Engineer: The target is ADP-ribosylation factor, a small GTPase of membrane traffic.

Its sequence: MGLTISSLFSRLFGKKQMRILMVGLDAAGKTTILYKLKLGEIVTTIPTIGFNVETVEYKNICFTVWDVGGQDKIRPLWRHYFQNTQGLIFVVDSNDRERIQEGADELQKMLQEDELQDAVLLLFANKQDLPNAMAISEMTDKLGLQSLRNRTWYVQATCATQGTGLYEGLDWLSNELSKR

The starting 64-residue minibinder: RRPIMTHEQWQLNDDGSLTITVRFIDADTGEVVDEFEITPPEDDYERYFEIYMEKKREKLAKVQ

Where does it sit?

Analyst: Its first strand pairs with a target strand, while its helix rests against the target helix carrying L77, H80 and Y81. Every structure and binding outcome here is a computed prediction, with no measurement behind it.

Engineer: Each mutant builds on the incumbent, the best design so far. Take Q9F+L12S. Binder Q9 hydrogen-bonds to target T45 and N52, and binder L12 pairs backbones with target I49. True or false: predicted binding changes very little.

Analyst: True, so the start stays. The pose shifts, with F9 against target I46 and E54, and S12 just grazing target G50. New backbone bonds along the strand may offset those lost.

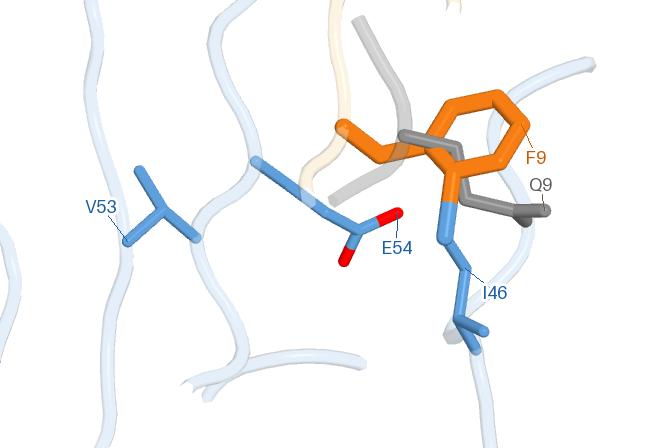
Q9F near target I46, V53 and E54, with the old binder overlaid on the new pose, the old side chain gray, the new orange and target residues blue. Dashes in these pictures mark polar contacts in a single prediction; the text follows the consensus of the predictions, so the two can differ.

Engineer: In A27D+E46P, the old loop alanine brushes target L39 and G40, and the helix glutamate has no steady contact. What is your best estimate: stronger, weaker or preserved binding?

Analyst: Far weaker, by this estimate, and no reliable pose emerges. Proline may disrupt the helix, or aspartate may suit its nonpolar neighbor poorly, but the two effects can't be separated.

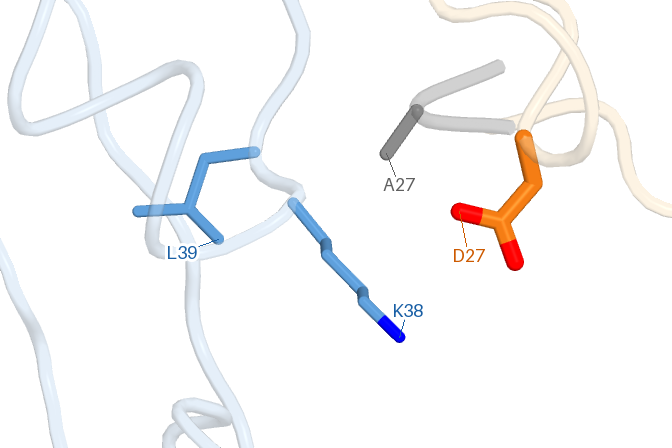
A27D, overlaid on the earlier pose, beside target K38 and L39.

Engineer: Binder H7 touches target I42, T44, N52 and E54. Binder W10 lies against target F51, L77 and Y81, hydrogen-bonding to the last. Verdict on H7I+W10F?

Analyst: Strongly detrimental, as predicted. The binder can't be placed with confidence. Both swaps remove side-chain hydrogen bonds, which might matter, but neither can be blamed alone.

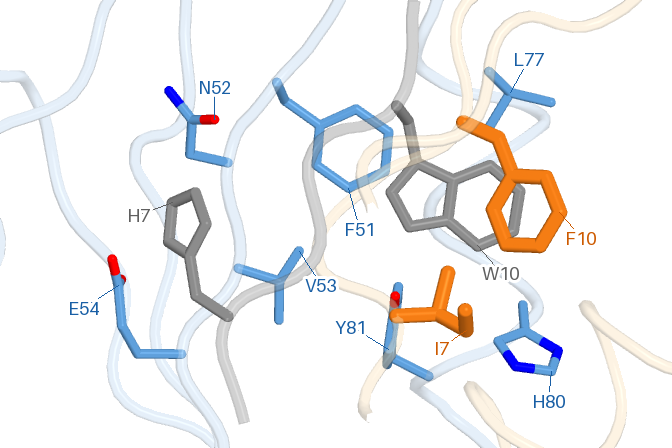
H7I+W10F, overlaid on the earlier pose, with target F51, N52, E54, L77 and Y81.

Engineer: Binder E8 pairs backbones with target V53, and both touches and hydrogen-bonds to target Y81. True or false: E8N makes little difference to predicted binding.

Analyst: False; it deteriorates. The pose shifts and N8 pairs with target T55 instead. Glutamate's longer reach to target Y81 probably helps hold the strands in register.

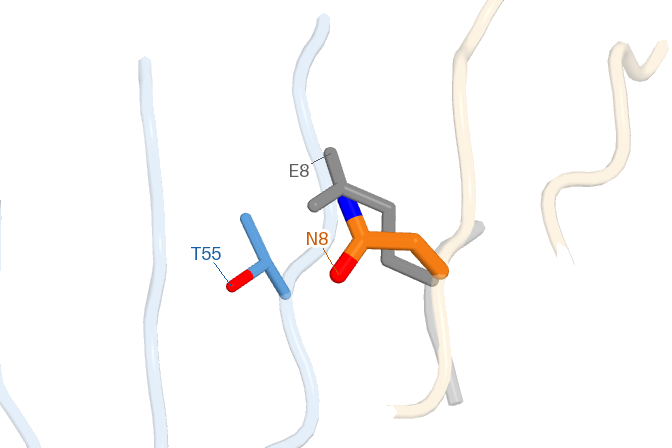
E8N and target T55, with the old binder overlaid on the new pose.

Engineer: A27L replaces the alanine that skims target L39 and G40. Would you estimate that it strengthens, weakens or preserves binding?

Analyst: Strengthens, by this estimate, and it becomes the incumbent. L27 nestles against target L39 and V56. The larger side chain likely covers a hydrophobic patch that alanine hardly reaches.

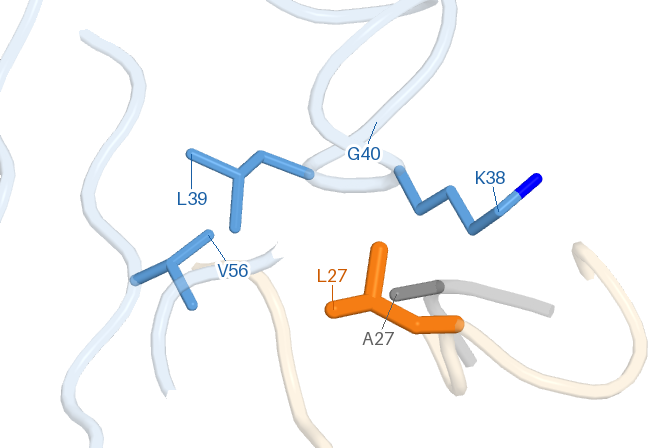
A27L among target K38, L39, G40 and V56.

Engineer: Binder T6 pairs backbones with target T55, and binder W10 still meets target F51, L77 and Y81. Verdict on T6I+W10F?

Analyst: Predicted beneficial, and both swaps carry forward. I6 keeps the pairing. F10 gives up the hydrogen bond to target Y81 but adds target V53 and I74, and binder I4 now pairs with target E57. Isoleucine favors strands and phenylalanine suits a nonpolar pocket, so either could help. Since F10 is tolerated here, suspicion for the earlier loss falls on H7I, though the background differs.

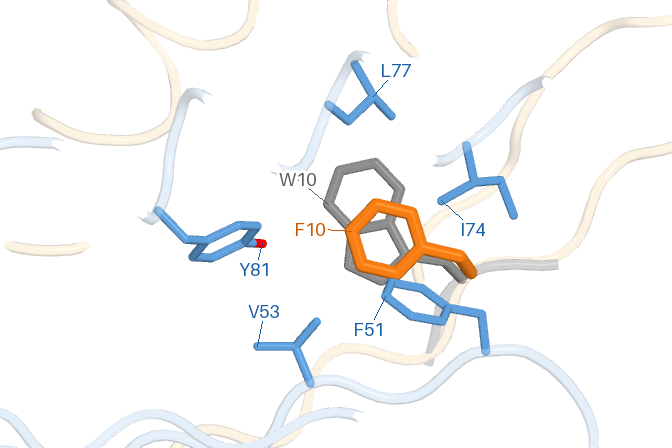
W10F among target F51, V53, I74, L77 and Y81.

Engineer: Binder L12 now rests on target K73, and binder Q64 hydrogen-bonds to the backbone of target E57. True or false: L12W+Q64Y leaves modelled binding much the same.

Analyst: True, and the incumbent stands. W12 touches target K73 and I74, while Y64 meets target Y58 and bonds to the backbone of target K59. Perhaps these positions are too peripheral for extra bulk to pay.

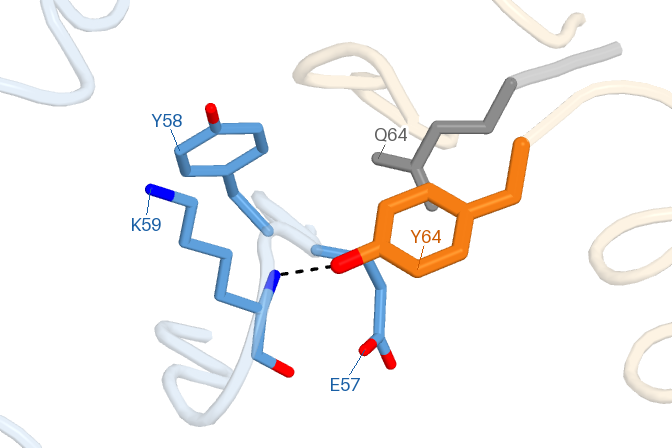
Q64Y beside target E57, Y58 and K59.

Engineer: L27N replaces the leucine lying on target L39 and V56. Your best estimate of the effect on binding?

Analyst: Weakens it, by this estimate. N27 only skims target K38, L39 and G40, and binder I4 loses its pairing. Asparagine is close to leucine in size but polar, which suggests that this patch rewards hydrophobicity.

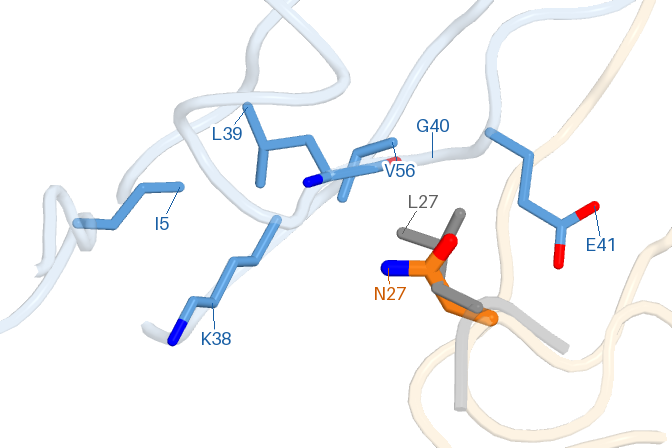
L27N with target I5, K38, L39, G40 and V56.

Engineer: Binder R1 hardly reaches target Y58 and K59, and binder K56 only grazes target Y81. Verdict on R1E+K56R?

Analyst: Beneficial in the prediction, giving a new incumbent. E1 lies against target K59 and bonds to its backbone, while R56 hydrogen-bonds to target T55. An acid plausibly suits the nearby lysine, and arginine offers more reach, but the credit can't be divided.

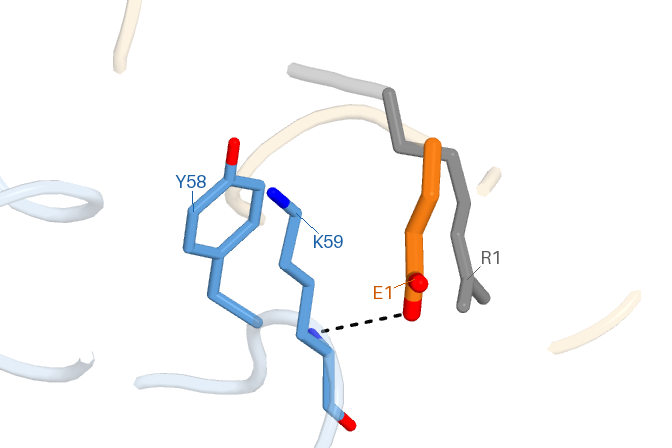
R1E beside target Y58 and K59.

Engineer: E1D shortens that residue on target K59. True or false: predicted binding hardly moves.

Analyst: True, so E1 stays. D1 leans on target Y58 and drops the hydrogen bond, so that particular bond seems dispensable.

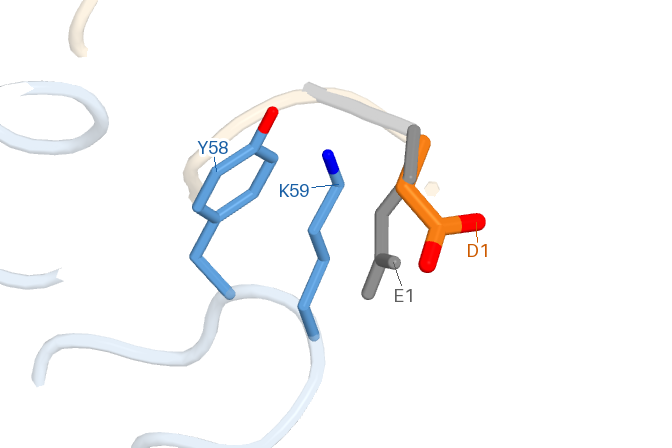
E1D beside target Y58 and K59.

Engineer: With E1R+R23E, the old glutamate contacts target K59 and the old arginine just brushes target I46. Do you expect stronger, weaker or unchanged binding?

Analyst: Weaker, by this estimate. R1 scarcely meets target Y58, although E23 gains hydrogen bonds to target T44 and T45. Restoring a positive charge near target K59 may be the cost, or the new bonds may not repay stripping water from E23.

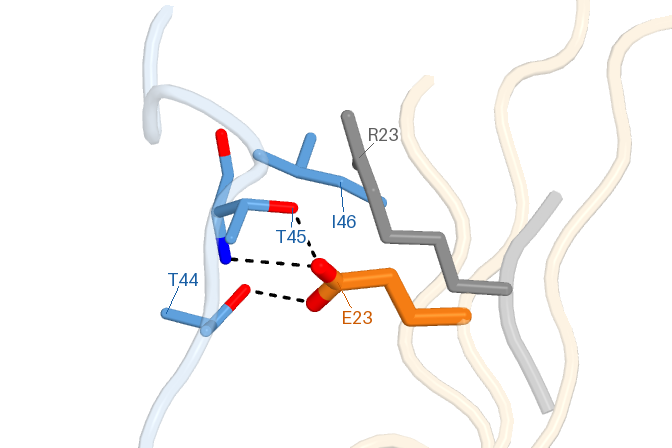
R23E with target T44, T45 and I46.

Engineer: Binder M53, on the helix, sits against target H80. Verdict on M53R?

Analyst: Predicted to be severely detrimental. R53 lands near target R19, and contacts made by binder E1 and I4 disappear. Repulsion between the two arginines is the likely cause.

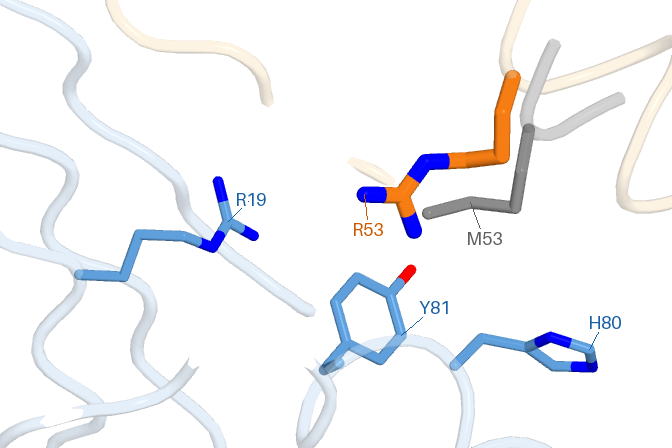
M53R with target R19, H80 and Y81.

Engineer: Binder E42 forms a salt bridge from a loop to target K73, and binder F49, on the helix, covers target L77, H80 and Y81. True or false: E42D+F49V changes predicted binding very little.

Analyst: False; it deteriorates. D42 has no steady partner, and V49 keeps target L77 and H80 but misses Y81. Both side chains seem too short, though either might account for the loss.

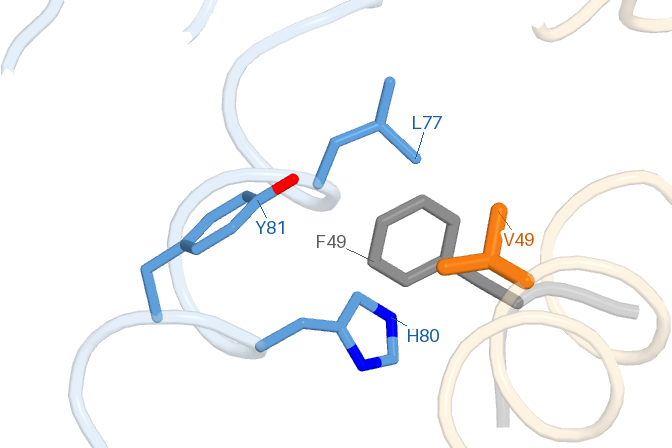
F49V facing target L77, H80 and Y81.

Engineer: In L12I+V22A, the leucine touches target K73, and the valine, on the second strand, has no lasting target contact. What is your estimate for binding?

Analyst: Weakened, in the prediction. Yet I12 pairs backbones with target I49 and touches target K73 and I74, while A22 stays off the interface. Those contacts don't explain it. Alanine may support the binder's fold less well, and binder H7 does lose its hydrogen bond to target N52.

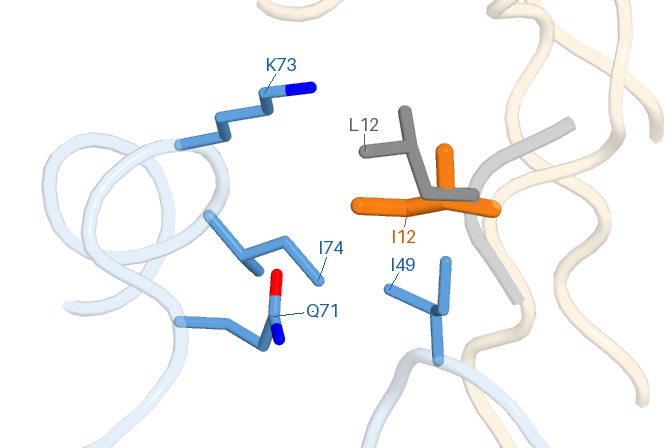
L12I with target I49, Q71, K73 and I74.

Engineer: Binder I4 pairs backbones with target E57, and binder Y45, on the helix, lightly touches target K73 and L77. Verdict on I4L+Y45F?

Analyst: Detrimental, as modelled. L4 keeps the pairing, F45 has no steady contact, and binder E46 stops resting on target H80. These small changes leave the cause unclear, though leucine's lower preference for strands could contribute.

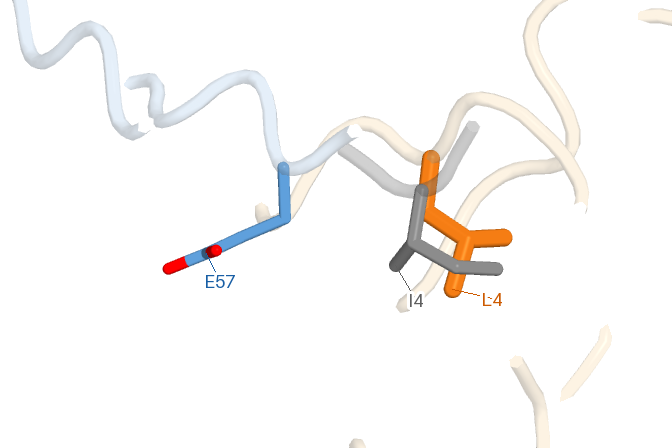
I4L beside target E57.

Engineer: Which design comes out best overall?

Analyst: The one carrying R1E+T6I+W10F+A27L+K56R, predicted to bind far better than the start, with a confidently modelled interface.

Its sequence: ERPIMIHEQFQLNDDGSLTITVRFIDLDTGEVVDEFEITPPEDDYERYFEIYMEKRREKLAKVQ

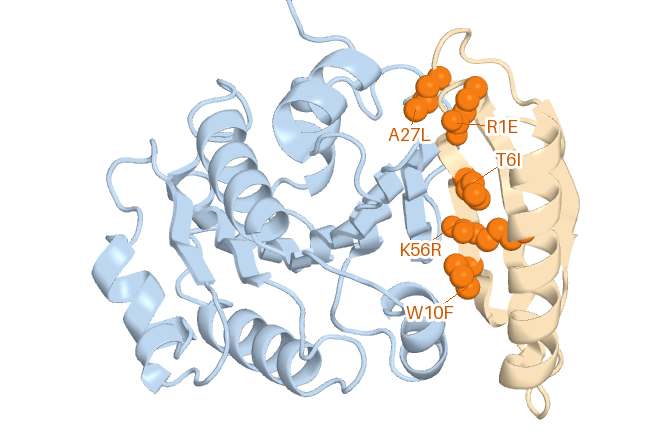
The whole final complex, with the target pale blue, the binder pale orange and side chains that differ from the start as orange spheres.

Engineer: So what does this target want from a binder?

Analyst: The predictions favor a paired strand, with binder positions 4, 6, 8 and 10 bonding to the backbones of target E57, T55, V53 and F51. The best design has strand-friendly isoleucines at 4 and 6, histidine at 7 bonding to target N52, glutamate at 8 reaching target Y81, and phenylalanine at 10 in the nonpolar pocket.

Around that strand, they favor a hydrophobic leucine at 27 by target V56, and large nonpolar side chains at 49 and 53 against target H80. Acids at 1 and 42, near target K59 and K73, and arginine at 56 also look useful, though that evidence comes from paired swaps.

They disfavor a positive charge at 53, a polar residue at 27 and shortening 8 to asparagine. Less certainly, avoid proline in the helix, isoleucine at 7, and smaller side chains at 22 or 49. Extra aromatic bulk at 12 and 64 brings no clear predicted gain.